Interviewer: How does a nanobody grip a helical surface where greasy methionine and leucine sit among charged glutamates and lysines? That is the problem posed by this site on 2-oxo-4-hydroxy-4-carboxy-5-ureidoimidazoline decarboxylase from Portuninae.

The target sequence is: MSHVNSLSDEDFITTFGNLVENCPLVAASVVSCRPFNSLMHLHAEICSFIDELPLKGREGILRGFSMLGLPSLQQTEESRRESKVAGVPELVKSHGTEFNNLNKSYSLKFGFPFVICTWLNKEEDILHGLRSRLHNSPEEELHTGIEEVKKIALLRLKNLVSDDMDSKM

The starting nanobody is: QVQLAETGGGLVQPGGARTLSCAASESLSSNTVLGWYRQAPGKPRELVAEINVFGIALYGDSLKGRFTISRDNAANTVNLQMNNLAPEDTALYYCNAIVVRRRYREQYWGQGTQVTVSS

Backbone model:
């Protein structure tokens, strides 16, 4: 943490600007909260900022994500890497028709892409989550999606701030 | 004004187990980080474990695998299960809470509970 706390404001925002996908405003909003006591403290400041956004702001965060399984030149390196590790390419190969249909139905119903943290999820867990969450109300799914954004931010933060040997616990 | 109360300390034989518990005096916000720190005589205070509202835990470098942190949001408690204790685990164990709010960021400490592992 001492290294993070000693970064210039500019270097902090550059380093942490994609903790929330395509939303460097989040890093900019918490840089002045330094010094942070721990990695979890930094993450809690990020979560507090997100929770204080109005409804349209939280929807805007979700709209900053790319649709799973639909690679583009605009996809961030973090998003590409996470999708690969989670087995999204294999899911598209083995269940592509159902996966694509569910993604389209999800986006049509909610107005934002399906977001899931892939830290502990495998390809089968992703498809199951998409099937089940499609039945949520818009309010429930906004909340659920934002909770997944918070988990993704923690995963990315661990990857950036670690890495003495055991930080990936 | 959150008060943290630790319980579960005491004397333990090497190889033994112990569960520390910490109760918060009031319900905490969803942006609260709960944790355990320890301080052995003549050593700096070190992080043992911390856990967020999602139940995601981080551990100190040498402690994972023997220690498990868990959180009960309904009871406002955080627990530390310690297994296979050794003399080097002898320390004063502190409960910690970091409460993040819009206008306030506050950190709370318990008074500590002593764990002593006989050699």

Designer: It has to cover the nonpolar patches without leaving charges buried and unpaired. All structures and binding outcomes here are computed, not measured. Residues are numbered sequentially along each chain, not by an antibody scheme.

Interviewer: What does I56R, in the binder's CDR2, do to the interaction?

Designer: It is predicted to loosen it greatly. I56 rests against the target's M40 and L154, and with arginine there is no reliable pose. A charged group probably suits those hydrophobic neighbours poorly.

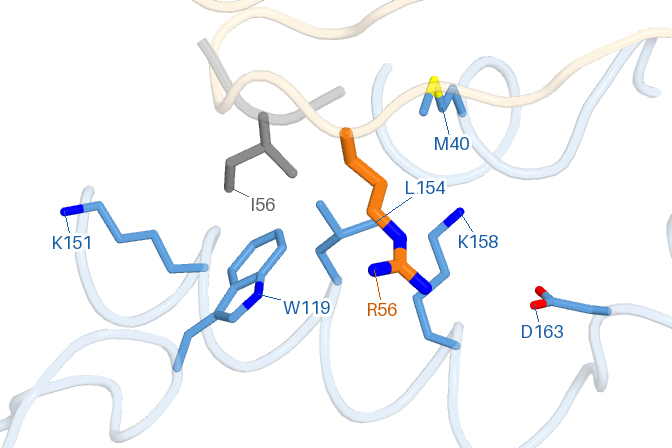
I56R near the target's M40, W119 and L154, with the old side chain gray, the new one orange and target residues blue. In every panel, a dashed line is a polar contact in that particular model; the text follows the consensus of the predictions, so the two can differ.

Interviewer: Is the Q107E variant, changed in CDR3, a poorer binder than the starting design?

Designer: No, it is predicted to be better, and becomes the best design so far. Glutamine and glutamate both hydrogen bond to the target's N37. The charged carboxylate may be a stronger acceptor, though the contact itself doesn't explain the gain.

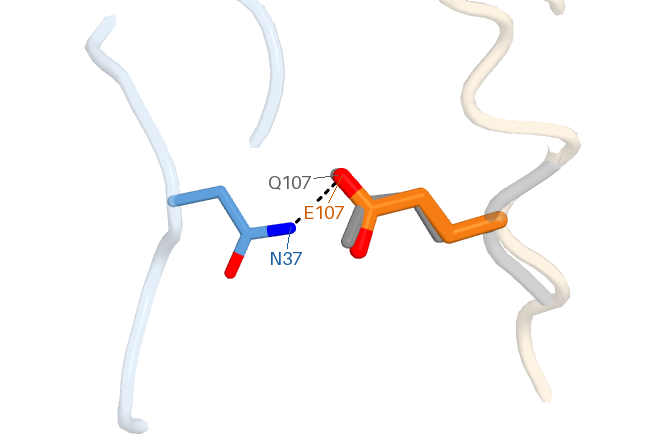
Q107E beside the target's N37.

Interviewer: With F54Y and L58I added in CDR2, is the variant predicted to be the better binder?

Designer: No, it is predicted worse. F54 lies against the target's E147, K150 and K151; tyrosine hydrogen bonds to E147 but leaves both lysines. At binder position 58, isoleucine keeps the target's L39 and M40 but loses K158. The binder's R105 also loses a hydrogen bond to the target's H41. The new bond apparently doesn't repay these losses, but neither mutation can be singled out.

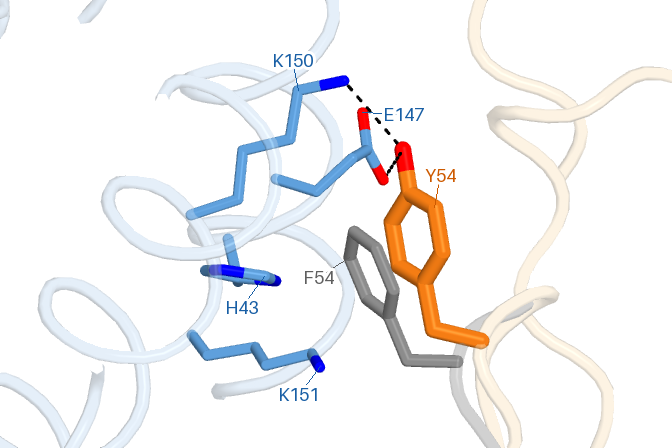
F54Y with the target's E147, K150 and K151.

Interviewer: True or false: A57I with L58F, both in CDR2, would boost affinity.

Designer: False; predicted affinity falls sharply. A57 only grazes the target's M40, while L58 fits against L39, M40 and K158. The variant has no dependable pose, perhaps because two larger side chains crowd the loop.

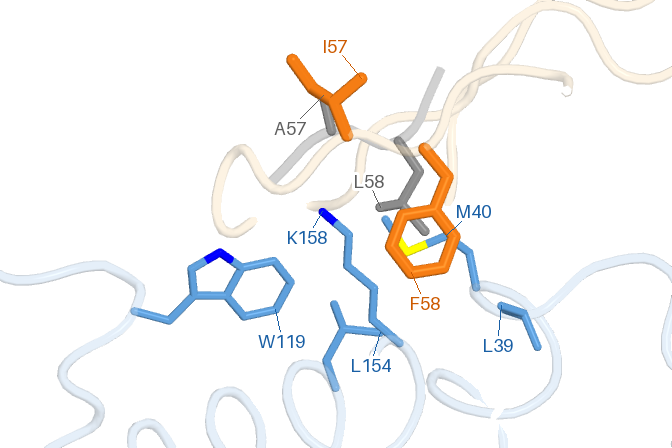
A57I and L58F near the target's L39, M40 and K158.

Interviewer: Does R105Q, in CDR3, damage binding?

Designer: It does; modelled binding suffers badly. In the best design so far, R105 forms a salt bridge with the target's E45, leans on and hydrogen bonds to H41, and bonds to the backbone of the target's C33 and P35. Glutamine gives no trustworthy pose. Shorter and neutral, it presumably cannot replace that network.

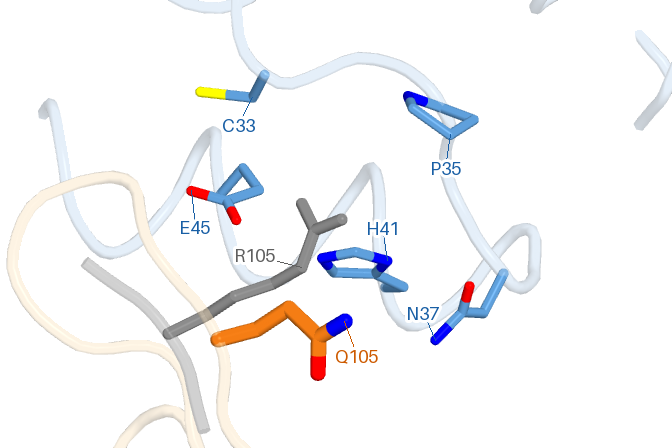
R105Q with the target's C33, P35, H41 and E45.

Interviewer: Is F54Y together with I56K likely to be harmful?

Designer: Yes, likely very harmful, by prediction. F54 covers the target's E147, K150 and K151, and I56 touches L154, but the variant finds no convincing pose. Lysine may repeat arginine's problem of charge beside a hydrophobic patch, although the tyrosine could contribute.

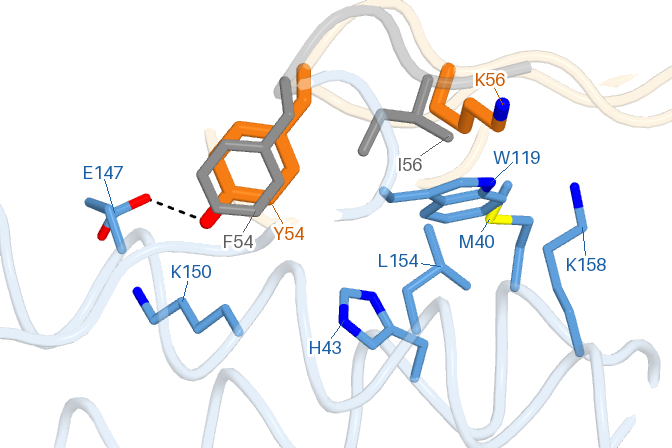
F54Y and I56K near the target's E147, K150 and L154.

Interviewer: What do R101T and R102G, in CDR3, do to the interaction?

Designer: They are predicted to tighten it, and join Q107E in the best design so far. Binder position 101 just brushes the target's S48 with either residue. R102 lay against the target's E52, whereas G102 makes a backbone hydrogen bond to S48. Glycine's flexibility may let the loop settle closer, but the credit belongs to the pair.

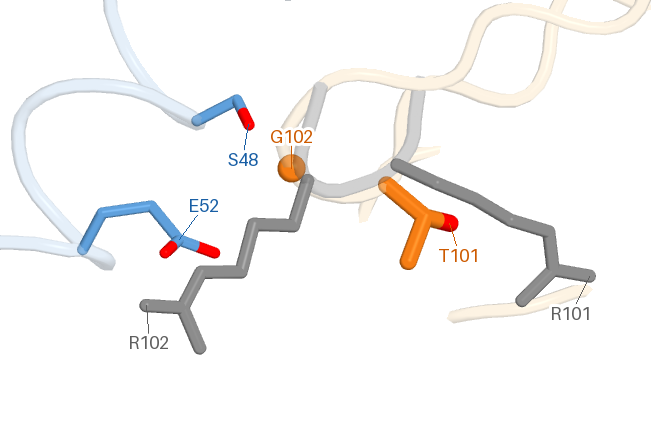
R101T and R102G beside the target's S48 and E52.

Interviewer: Is the variant with N52Y and F54Y, in CDR2, a poorer binder than that?

Designer: Yes, much poorer in the prediction. The binder's N52 sits against the target's M40, and F54 against E147, K150 and K151. With two tyrosines, no credible pose emerges. A ring at position 52 may be too large, though it isn't tested alone here.

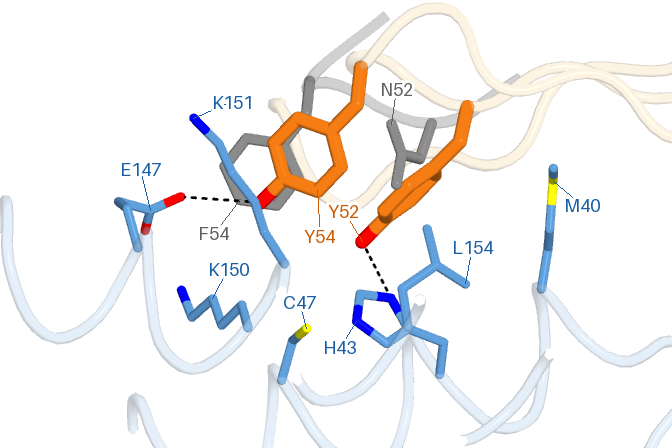
N52Y and F54Y near the target's M40, E147, K150 and K151.

Interviewer: Is N52L alone predicted to give the better binder?

Designer: No, it is predicted far worse. Leucine looks like a natural partner for the target's M40, yet asparagine's contact gives way to an uncertain pose. Since tyrosine also fares badly, I infer that asparagine's compact, polar shape matters, possibly for supporting the loop.

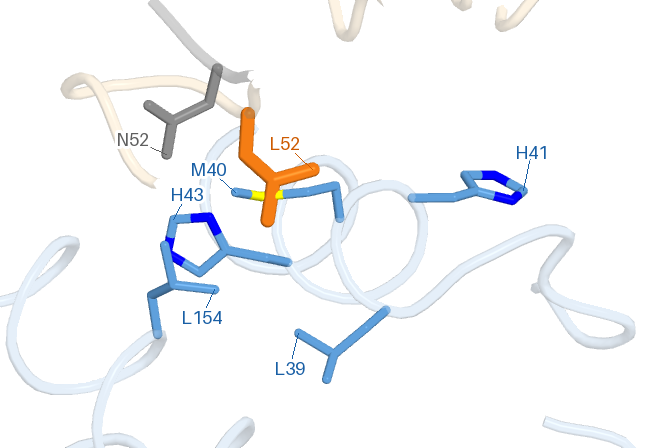
N52L laid onto the earlier design's pose, near the target's L39, M40 and H43.

Interviewer: True or false: G55N in CDR2 with I98L in CDR3 would boost affinity.

Designer: True, predicted affinity goes up, and both are kept in the best design so far. Binder position 55 has no consistent target contact before or after, and L98 rests on the target's H41 as isoleucine did. The binder's R105 gains packing against the target's E45. A small adjustment of the loops is plausible, but either mutation could be responsible.

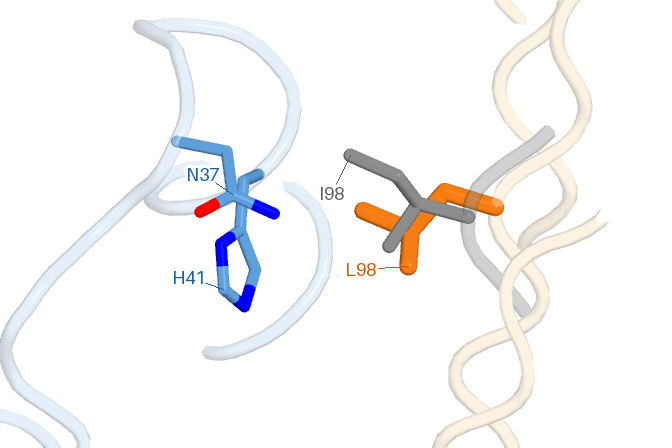
I98L beside the target's N37 and H41.

Interviewer: Does L58V in CDR2 with V100L in CDR3 damage binding?

Designer: It does; computed binding suffers. Valine at 58 keeps the target's M40 but no longer reaches L39 or K158. Leucine at 100 keeps the target's A44 and E45 and adds S48. The lost reach may outweigh that gain, or the larger residue at 100 may carry its own cost.

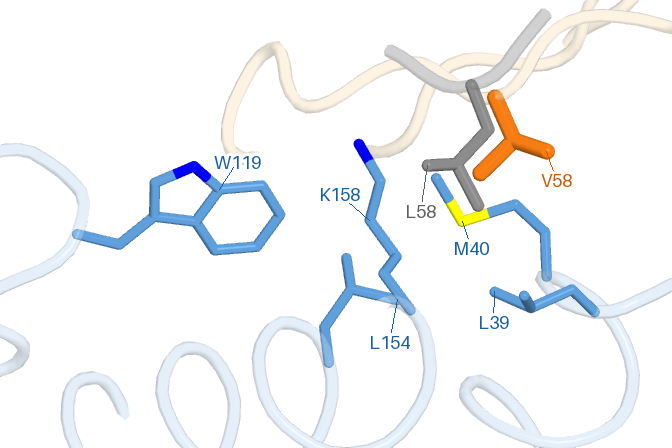
L58V with the target's L39, M40 and K158.

Interviewer: Is I51R, in CDR2, likely to be harmful?

Designer: Yes, the prediction is that it is severely harmful. Both residues hardly meet the target's M40, and the binder's F54 even gains contact with the target's H43, so the contacts don't explain it. This position usually faces a nanobody's core, where a charge could disturb CDR2.

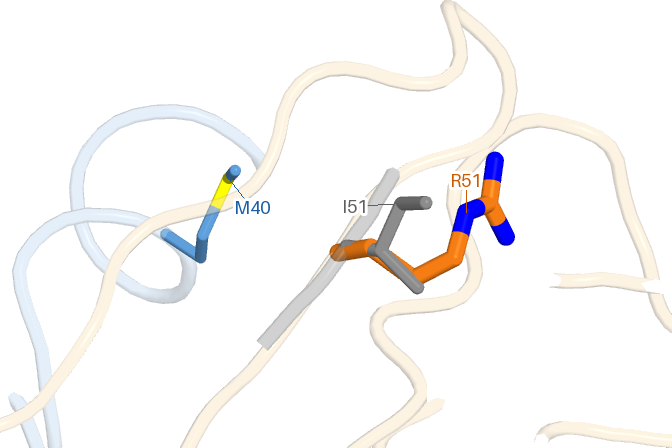
I51R near the target's M40.

Interviewer: What does I51M with L58I do to the interaction?

Designer: It loosens it greatly in the model. Methionine still only skims the target's M40, I58 keeps L39, M40 and K158 this time, and the binder's A57 gains a backbone hydrogen bond to K158. Nothing there accounts for the drop; side-chain shape within the loop may matter.

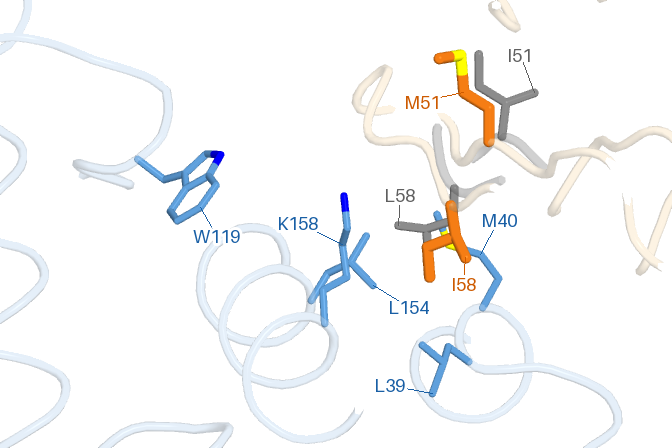
I51M and L58I near the target's L39, M40 and K158.

Interviewer: Is the variant with V100I and R105S, in CDR3, a poorer binder than the best design so far?

Designer: Yes, it is predicted to be far poorer. I100 meets the target's A44 and E45 just as valine does. Serine at 105 loses the salt bridge and only grazes the target's H41 and E45. Given R105Q, losing arginine is the likelier cause.

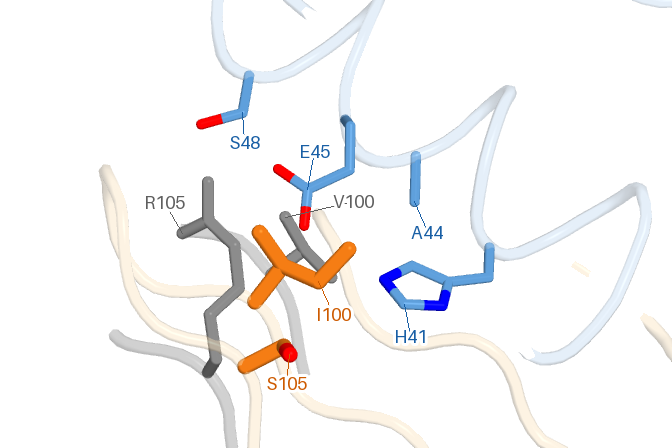
V100I and R105S with the target's H41, A44 and E45.

Interviewer: Is the variant with I51L in CDR2 and G102A in CDR3 predicted to be the better binder?

Designer: No, it is predicted worse. L51 loses the faint touch on the target's M40. A102 keeps the backbone bond to the target's S48 and adds contact with E52, while the binder's R105 loses its packing on E45. Either mutation could be subtly shifting a loop.

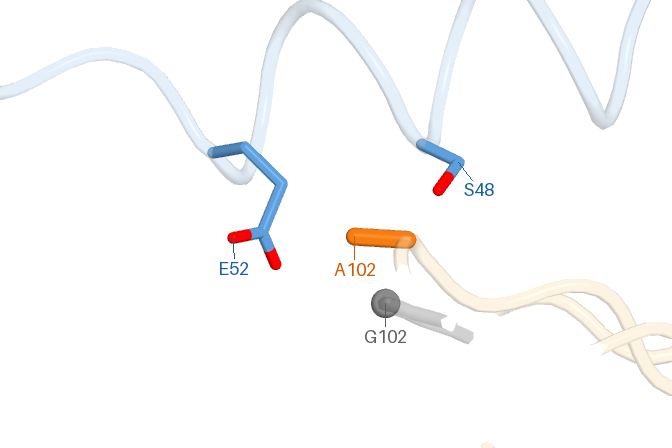
G102A beside the target's S48 and E52.

Interviewer: True or false: V100T with T101R, in CDR3, would boost affinity.

Designer: False; predicted affinity goes down. V100 packs against the target's A44 and E45, but threonine only brushes A44. R101 loses threonine's light contact with the target's S48. Trading a methyl for a hydroxyl at 100 may weaken nonpolar packing, though the restored arginine could share the cost.

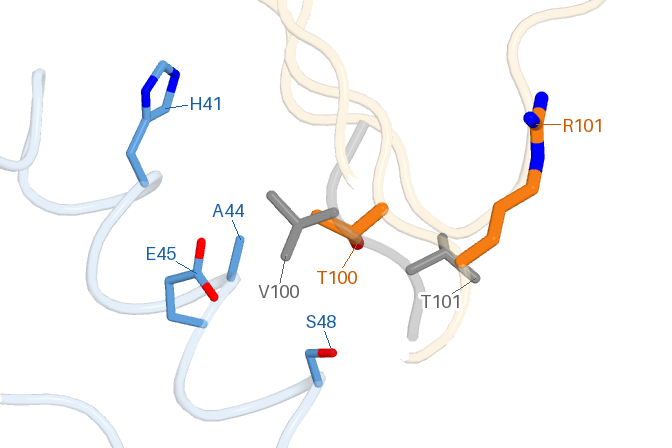
V100T and T101R near the target's A44, E45 and S48.

Interviewer: Does F54P, in CDR2, damage binding?

Designer: It does; predicted binding suffers. Phenylalanine touches the target's E147, K150 and K151, while proline holds no lasting contact. The ring probably covers the carbon stems of those charged residues, which proline cannot reach.

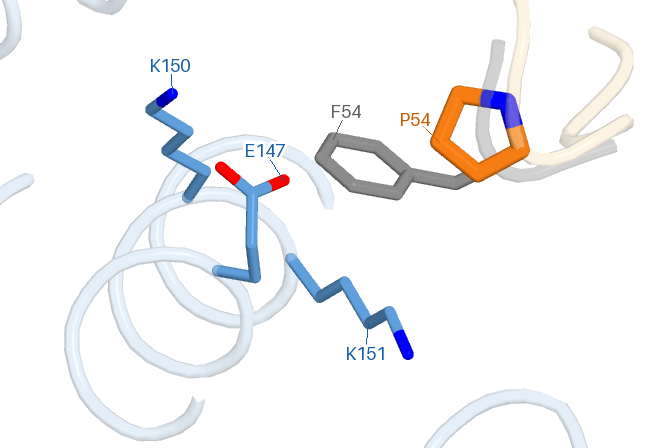
F54P with the target's E147, K150 and K151.

Interviewer: Is V33K in CDR1 with G102N in CDR3 likely to be harmful?

Designer: Yes, it is expected to be very harmful. The binder's V33 packs against the target's M40, and G102 bonds through its backbone to S48. The variant has no reliable pose. Charge beside M40 is one suspect, and a less flexible CDR3 is another.

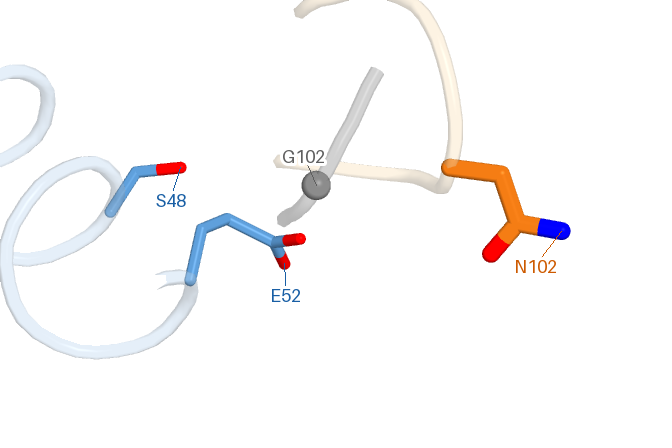
G102N laid onto the earlier design's pose, near the target's S48 and E52.

Interviewer: Which design comes out best overall?

Designer: The one carrying G55N, I98L, R101T, R102G and Q107E. It is predicted to bind far better than the start, with moderate confidence in the modelled interface.

Its sequence is: QVQLAETGGGLVQPGGARTLSCAASESLSSNTVLGWYRQAPGKPRELVAEINVFNIALYGDSLKGRFTISRDNAANTVNLQMNNLAPEDTALYYCNALVVTGRYREEYWGQGTQVTVSS

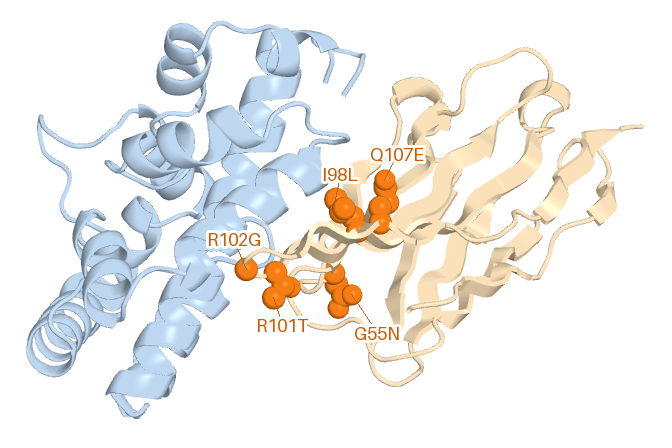
The final complex, with the target pale blue, the binder pale orange and the side chains that differ from the start as orange spheres.

Interviewer: What does this target want from a binder?

Designer: The predictions favor a close fit around the target's M40, supplied by the binder's V33, E50, N52 and L58, with E50 also hydrogen bonding to the target's S38. They favor hydrophobic I56 against the target's W119, K151 and L154, and phenylalanine at 54 across E147, K150 and K151. Isoleucine at 51 is worth keeping despite its scant contact.

In CDR3, they favor arginine at 105 to pair with the target's E45, nonpolar L98 and V100 against the target's H41 and A44, and glutamate at 107. Glycine at 102, bonding to the target's S48, is supported too, though only by paired mutations.

They disfavor positive charge at binder positions 51 and 56, larger side chains at 52, and loss of the charge at 105. Every variant with tyrosine at 54 or a replacement for L58 also fares worse, always alongside another mutation, so a new hydrogen bond or a similar-looking side chain is no guarantee of better predicted binding.